# Reading a nanobody interface on a bacterial SET domain protein

An aspartate sits on a helix of our target, a bacterial SET domain-containing protein, with a lysine on one side and a tyrosine on the other. Our starting nanobody meets that helix and reaches across neighbouring strands to a second helix. All structures and outcomes here come from computation, and no affinity has been measured.

Target: MTDDNHRPKVTKKRSSAGLGLFAIEDIKKGQLIIEYTGERISDDEANERGGKYLFIVTDKIVIDGKSRENTARYINHACKPNAEAEHNEENDCIYIRASKNIKAGEEITYHYGKDYFTLMIKPEGCKCNSCLAKVA

Starting nanobody: QVQLQESGGGLVQAGGSLRLSCAASGSIFSFMFSGWYRQAPGKQREFVAISLQDVTEYAGSVKGRFTISRDNAKNTVYLQMNSLEPEDTAVYYCNVSWHITEYWGQGTQVTVSA

This is the structural model for those sequences.
């Protein structure tokens, strides 16, 4: 049972893939972890501005998550993640939700998508824990 | 509610060329990944080409022969296929994606005869 109004404590720490977001307390599968926040901009402004922290909400609304106040921007990719991004259509918010139990001290991760992996990750080698374990 | 539609497939002799087009029914964002995948009979869908703005990557089997490009003003993604071989025979799918947002086309058949 989850309470979307209660958010688990998280902290930024250095991970194998750079700065990441970590659980301070246990997080249950299905629990809402954090919102992906930022300035809401139009499709035209998003296309003009660009940026790696853009998150599409609808074909007309984009969240620009480049502000450091958007703590969700620090969540790293993993091939076998413990969280997922989701669009809540009732309020047009983007949430990060636990897809499995996450223990205190564990890094919170989600899969950035197959195309991000192919173009941005795979050429230099994936540094998530599951991929590093395979190489070892 | 963006829909992608591929065109430009067909029958071509080995060594020939085809240019695939993928038109979007609405605006696609300029910052999204654009890509092409293909599926030969009895095989899994496989990566062919992908781009983000000026950065590109190709499957090893097509590198040097295929070129992906995108015209943002026309909401269209292209795949120029040169030096085609029978092994390139497949249904080619256009894909546009960013994070959890993903659009796929319905596919266009490319058949390369010996």
């Amino acid at each position: 049972m989850t309470d979307d109004n209660h958010r688990p404590k998280v902290t930024k720490k250095r991970s194998s893939a750079g700065l990441g977001l970590f659980a301070i307390e246990d997080i249950k599968k299905g629990q809402l972890i954090i919102e992906y926040t930022g300035e809401r901009i139009s499709d035209d402004e998003a296309n003009e501005r660009g940026g790696k922290y853009l998150f599409i909400v609808t074909d007309k609304i984009v969240i620009d998550g480049k502000s450091r106040e958007n703590t969700a921007r620090y969540i790293n990719h993993a091939c076998k993640p413990n969280a997922e991004a989701e669009h809540n259509e009732e309020n047009d918010c983007i949430y990060i939700r636990a897809s499995k139990n996450i223990k205190a001290g564990e890094e919170i991760t989600y899969h950035y998508g197959k195309d991000y992996f192919t173009l941005m990750i795979k050429p230099e080698g994936c540094k998530c824990n599951s991929c590093l374990a395979k190489v070892a | 509610q963006v829909q992608l539609q591929e065109s430009g497939g067909g029958l071509v002799q080995a060594g020939g060329s085809l240019r695939l087009s993928c038109a979007a029914s609405g605006s696609i964002f300029s910052f999204m990944f654009s890509g092409w995948y293909r599926q030969a009979p009895g095989k899994q869908r496989e990566f062919v080409a992908i781009s983000l703005q000026d950065v590109t990557e190709y499957a090893g089997s097509v590198k040097g022969r295929f070129t992906i490009s995108r015209d943002n003003a026309k909401n269209t993604v292209y795949l120029q296929m040169n030096s085609l071989e029978p092994e390139d025979t497949a249904v080619y799918y256009c894909n546009v994606s960013w994070h959890i947002t993903e659009y796929w086309g319905q596919g266009t058949q490319v058949t390369v005869s010996a």

Numbering runs sequentially along each chain, without an antibody scheme. The aspartate is target D115. Each trial makes one mutation in the baseline, the best binder so far.

## 1. F31M

Binder F31, in CDR1, rests against target A46, L54 and I56. What does F31M do to predicted binding?

It weakens it. Methionine only grazes target G51 and L54, and binder W98 loses touch with target K52. Contacts appear elsewhere, but a thin, flexible chain probably cannot replace the broad ring.

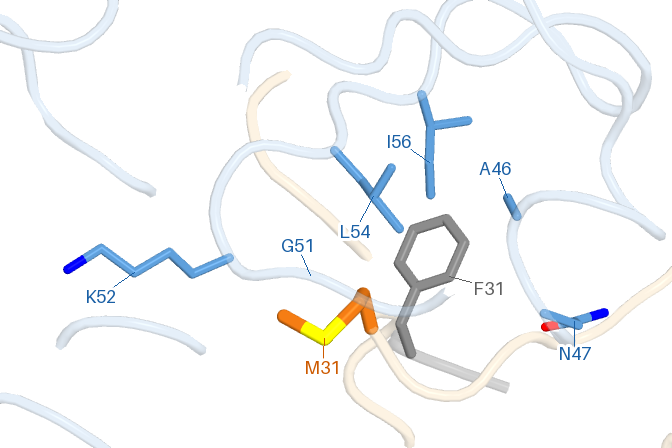
F31M, with the old side chain gray, the new one orange, and target residues including A46, G51, L54 and I56 blue. Each close-up shows one of several predicted models, with close polar atoms joined by dashes; the text goes by what most predictions agree on, which may be fewer bonds.

## 2. S30G

Binder S30, also in CDR1, hydrogen-bonds to target N47 through both backbone and side chain. Is the predicted effect of S30G enhancing, neutral or detrimental?

Neutral. Glycine keeps the backbone bond, which suggests that the serine hydroxyl adds little here. Serine stays.

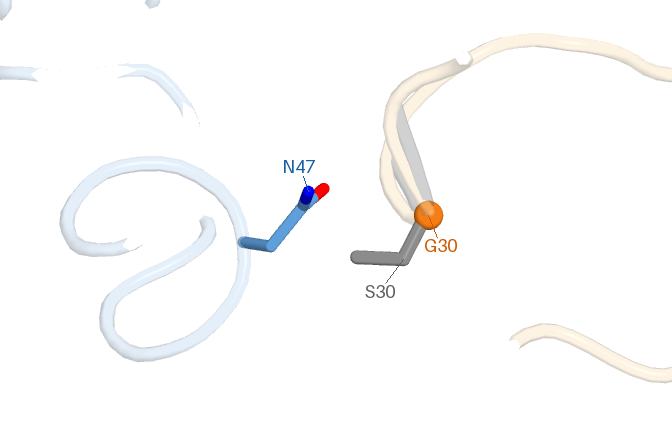
S30G beside target N47.

## 3. V55I

In CDR2, binder V55 leans on target L119. Is modelled binding worse or better with V55I?

Neither. Isoleucine meets the same leucine, and its extra carbon finds no new partner.

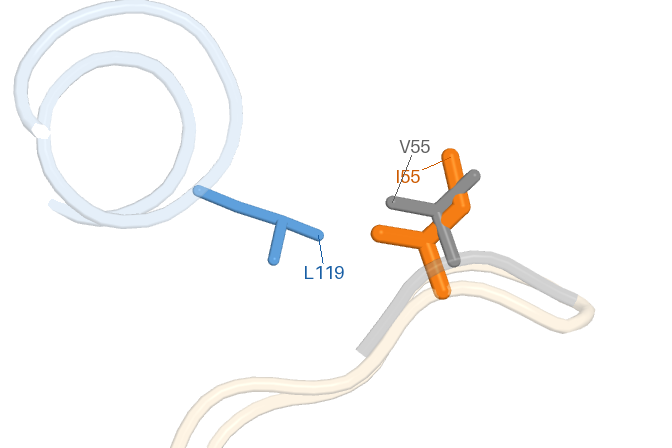
V55I beside target L119.

## 4. F31L

Return to binder F31 and its patch of target A46, L54 and I56. Should we expect the F31L variant to bind more strongly or more weakly than the baseline?

More weakly, in the prediction. Leucine touches target A46, N47 and I56 but misses L54, while binder F29 loses target D43, A46 and I56. Hydrophobicity alone seems insufficient, and the ring's shape may help seat the loop.

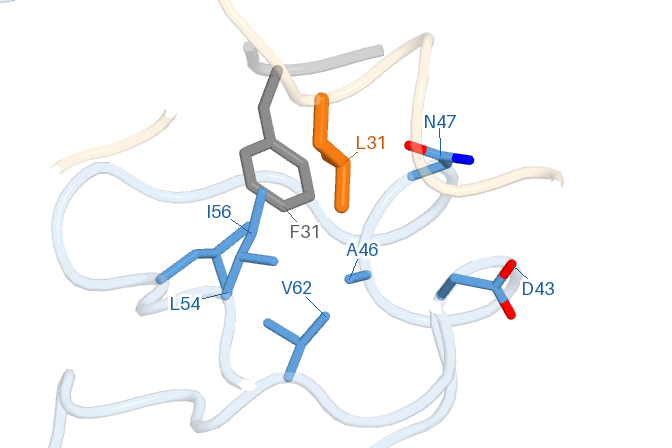
F31L among target A46, N47, L54 and I56.

## 5. I28L

Binder I28, in CDR1, only brushes target N47. What consequence does I28L have for predicted binding?

Binding becomes stronger, and I28L enters the baseline. Leucine makes equally little contact, but binder F31 now reaches target V62. Moving the side chain's branch away from the backbone may let the loop settle differently.

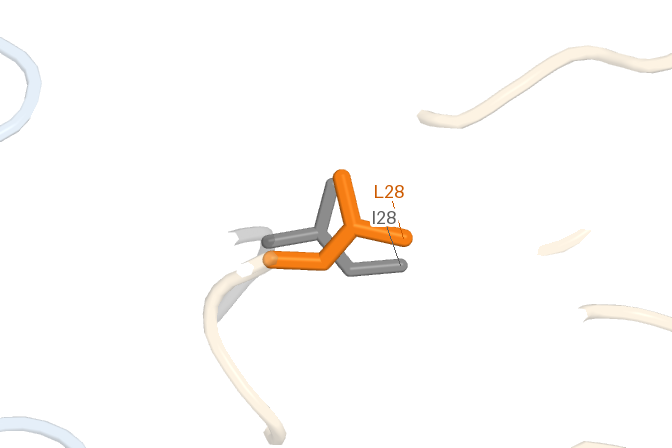
I28L, with no target residue near enough to draw.

## 6. H99M

In CDR3, binder H99 lies against target F55. How would you classify H99M: enhancing, neutral or detrimental?

It is computed to be neutral. Methionine keeps target F55 and adds Y110 and Y112, yet the wider contact brings no clear gain, perhaps because ordering a flexible chain has a cost.

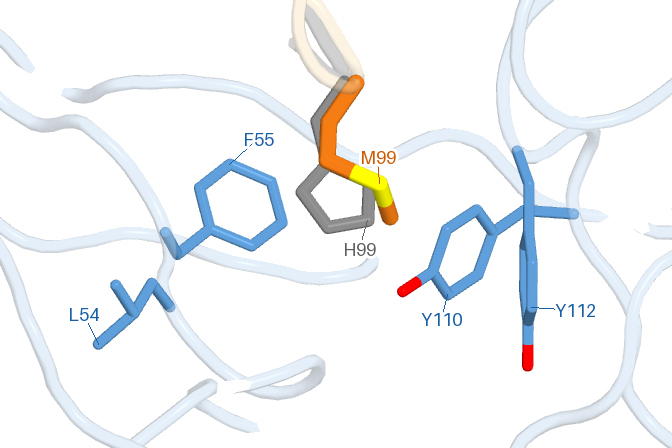
H99M near target F55, Y110 and Y112.

## 7. S97V

Binder S97, in CDR3, forms a hydrogen bond with target D115. Is predicted binding worse or better with S97V?

Far worse. Valine presses a nonpolar surface against the carboxylate and cannot hydrogen-bond to it. Binder Y37 and N95 also lose their contacts with target K114, and binder F31 leaves target V62. Both the missing hydroxyl and the added bulk may contribute.

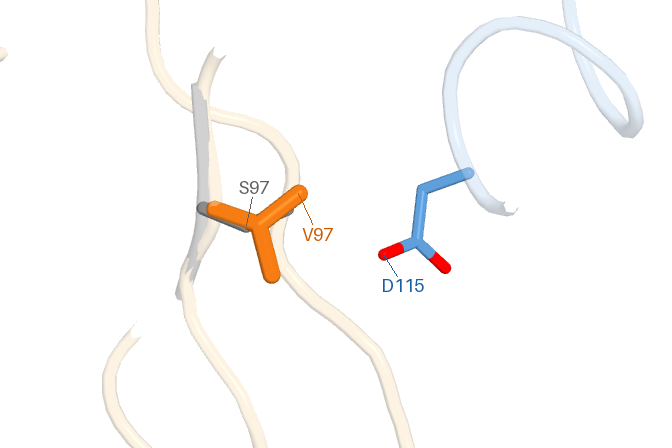
S97V beside target D115.

## 8. E102S

Binder E102, in CDR3, forms a salt bridge with target K114. Is the E102S variant a stronger or weaker binder in the model?

Neither, it is about on par with the baseline. Serine has no lasting target contact, so the bridge apparently contributes little overall, as often happens when water competes for both charges.

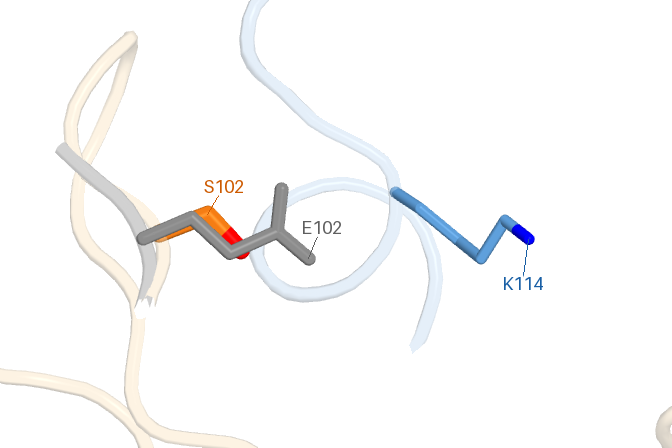
E102S near target K114.

## 9. V55R

Binder V55 still touches only target L119. What happens to computed binding with the long, charged side chain of V55R?

It is essentially unchanged. Arginine lies along target L119 and M120 and hydrogen-bonds to the L119 backbone. The cost of restraining it and stripping away water may cancel those gains.

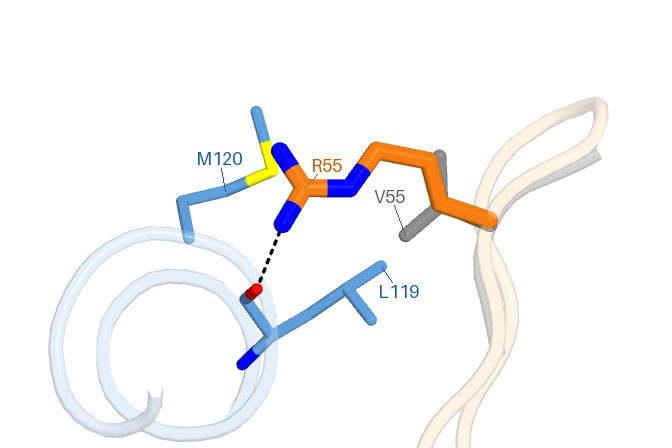
V55R beside target L119 and M120.

## 10. F31L

With I28L in place, binder F31 contacts target A46, L54, I56 and V62. Is F31L predicted to be enhancing, neutral or detrimental in this setting?

Detrimental. Leucine meets target A46, N47 and L54 but gives up I56 and V62, and binder F29 again sheds contacts. In both settings, leucine seems unable to span target L54 and I56 as the ring does.

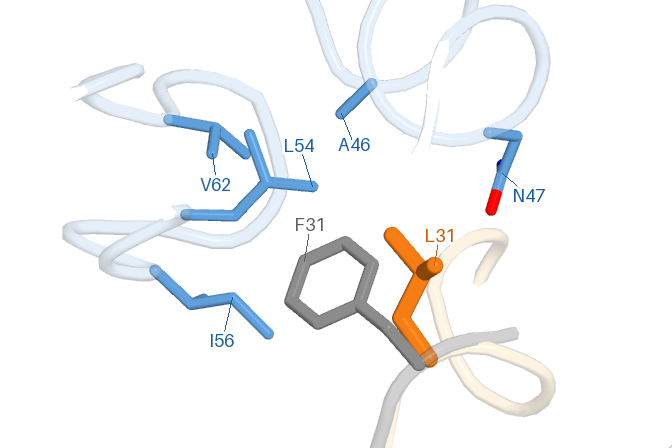
F31L among target A46, N47, L54, I56 and V62.

## 11. S30G

Binder S30 retains its backbone and side-chain bonds to target N47. Is modelled binding worse or better when S30G joins I28L?

Neither. The backbone bond survives. Binder Q1 gains a bond to target D59 and binder F31 touches target N47, while binder F29 leaves target I56, D59 and V62. These shifts may roughly balance.

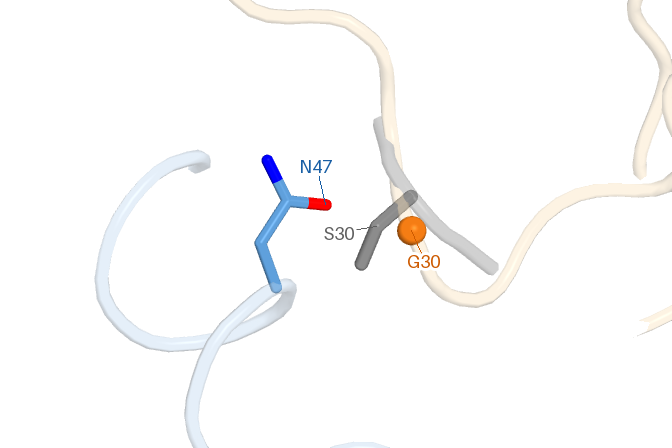
S30G next to target N47.

## 12. H99L

Binder H99 still has target F55 as its only partner. Is the H99L variant expected to be a stronger or weaker binder?

Stronger, by prediction, so H99L is carried forward. Leucine contacts target F55 and Y112, although binder S30 loses a bond to the target N47 backbone and binder F31 loses target V62. Methionine reached these rings too, so leucine's advantage may lie in its compact, less flexible shape.

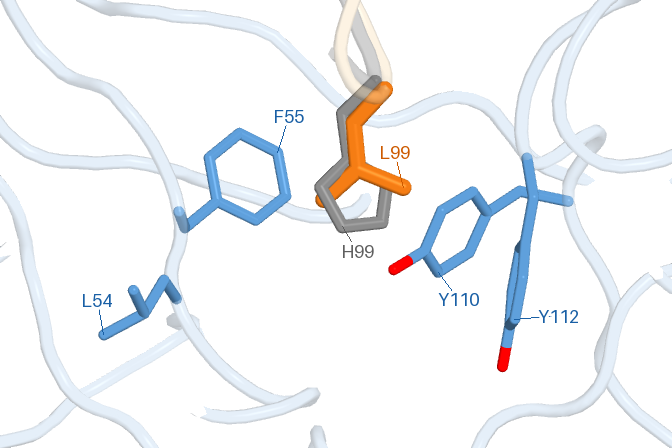
H99L near target F55, Y110 and Y112.

## 13. V55R

In this new baseline, binder V55 remains against target L119. What consequence does V55R now have for predicted binding?

None to speak of. Arginine again adds target M120 and a bond to the L119 backbone, apparently without net benefit.

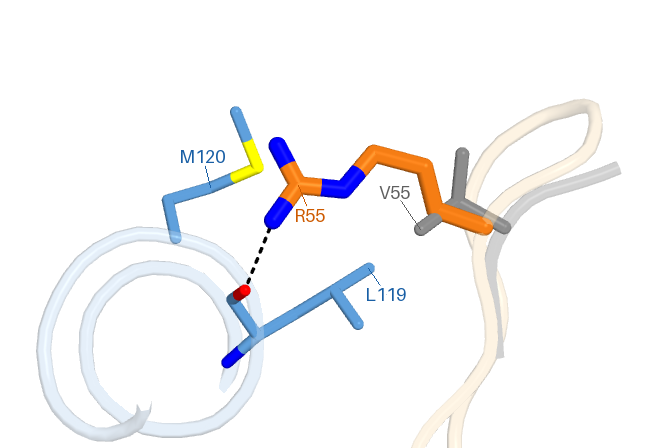
V55R next to target L119 and M120.

## 14. S97H

Binder S97 hydrogen-bonds to target D115. Would you call S97H enhancing, neutral or detrimental for computed affinity?

Strongly detrimental. Histidine still bonds to target D115 and also presses against it, but binder F47 loses target T118 and binder V55 loses target L119. Since both valine and histidine disturb contacts along this helix, limited room is the likely common cause.

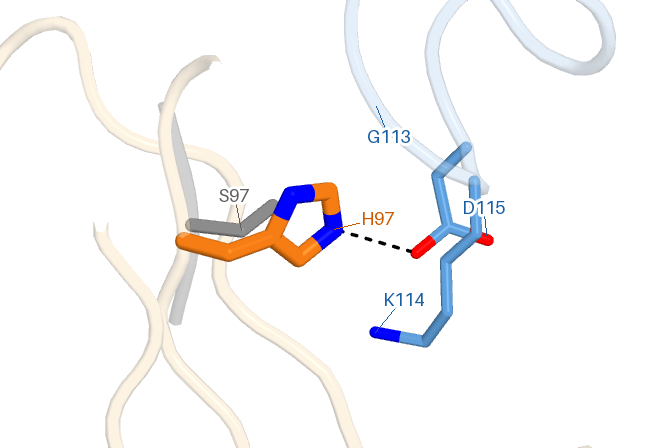
S97H beside target G113, K114 and D115.

## 15. S30G

Since H99L, binder S30 still bonds to target N47, though no longer to its backbone. Is predicted binding worse or better with S30G here?

Better, and S30G joins the baseline. Glycine keeps its own backbone bond while CDR1 rearranges: binder S27 engages target D44, binder L28 meets target D43, and binder F29 leaves target D43, A46 and I56. Glycine's backbone freedom may permit this arrangement, though the contacts do not explain why it helps only after H99L.

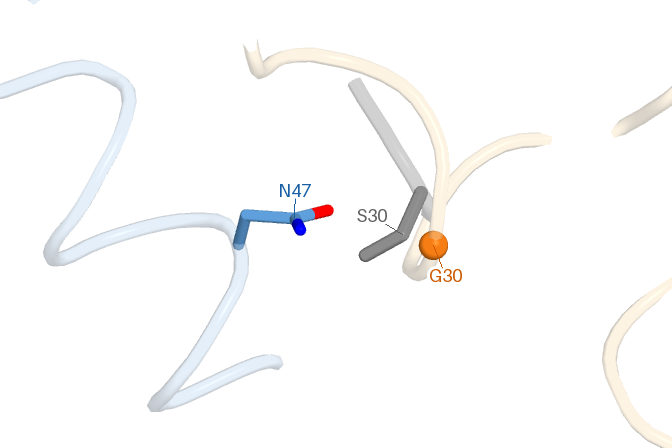
S30G with target N47.

## 16. S27D

Binder S27 now touches target D43 and D44 and hydrogen-bonds to D44 and N47. Is the S27D variant modelled as a stronger or weaker binder?

Weaker. The hydrogen bonds go, and the new carboxylate lies close to target D43 and D44, where like charges probably repel. Binder W98 also loses target K52.

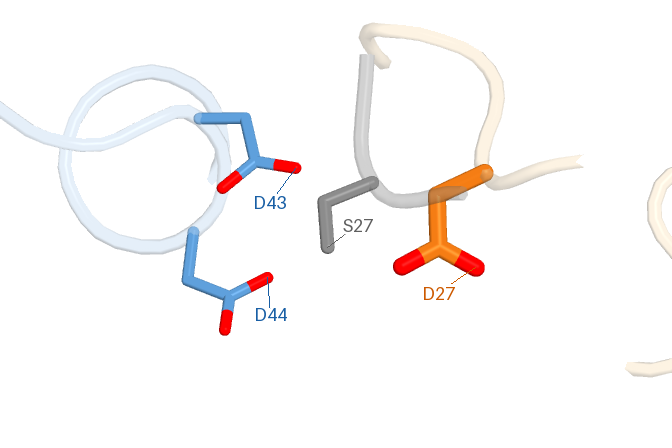
S27D near target D43 and D44.

## 17. V55R

With CDR1 rearranged, binder V55 still rests on target L119. What does V55R do to predicted binding this time?

Binding becomes weaker. Arginine touches target L119 and bonds to its backbone but misses M120. Meanwhile binder S27 leaves target D43 and D44, and binder F29 regains its earlier contacts. Undoing the new CDR1 arrangement may account for the loss.

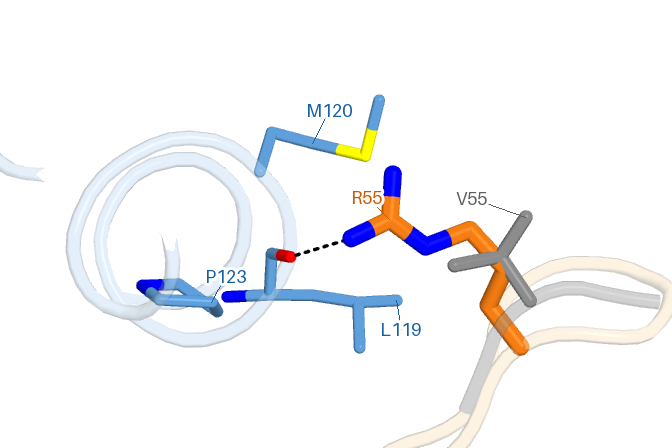
V55R near target L119, M120 and P123.

## 18. Q53G

Binder Q53, in CDR2, has no consistent contact with the target. Is the computed effect of Q53G enhancing, neutral or detrimental?

Detrimental. Glycine has no steady contact either, so direct interactions cannot explain it. Binder S27 again leaves target D43 and D44 as binder F29 returns to the surface, suggesting an indirect effect on the loops.

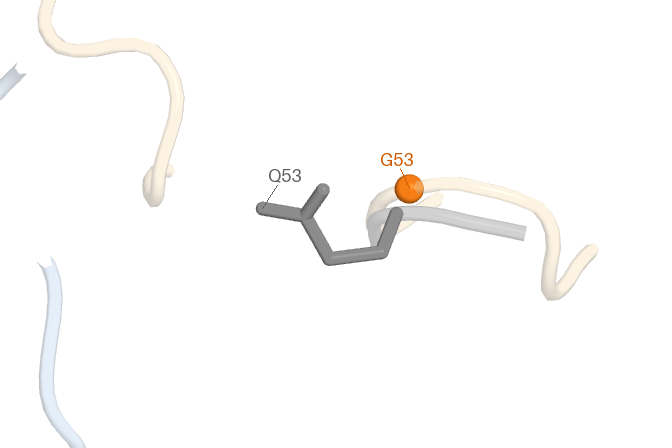
Q53G, with no target residue near enough to draw.

## The resulting design

The best design carries I28L, S30G and H99L, and is predicted to bind far better than the starting nanobody.

Final nanobody: QVQLQESGGGLVQAGGSLRLSCAASGSLFGFMFSGWYRQAPGKQREFVAISLQDVTEYAGSVKGRFTISRDNAKNTVYLQMNSLEPEDTAVYYCNVSWLITEYWGQGTQVTVSA

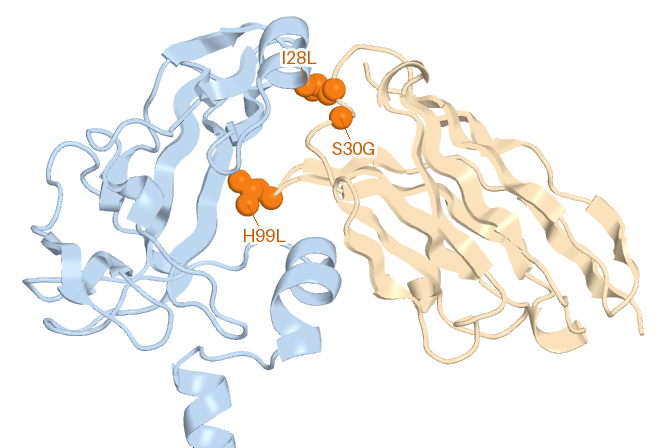
The final complex, with the target pale blue, the binder pale orange, and side chains that differ from the start as orange spheres.

What, then, does this target want? At target D115, the predictions favor a small hydrogen-bond donor, serine, at binder position 97. Binder Y37 bonds to the same aspartate, while binder F33, I50 and L52 cover the target's hydrophobic L119 and M120. Binder W98 lies on target K52 and I56. These surrounding contacts are modelled, but no trial mutates them.

On the target's strands, the predictions favor phenylalanine at binder 31, spanning target L54 and I56, and leucine at binder 99, against target F55 and nearby Y112. With that leucine present, they favor a CDR1 of S27, L28 and G30, in which the serine bonds to target D44, the leucine rests on target D43, I56 and D59, and the backbone holds target N47.

They disfavor bulk at binder 97, leucine or methionine at 31, negative charge at 27 and glycine at 53. Larger residues at binder 55 bring no predicted gain, and the salt bridge from binder 102 appears dispensable.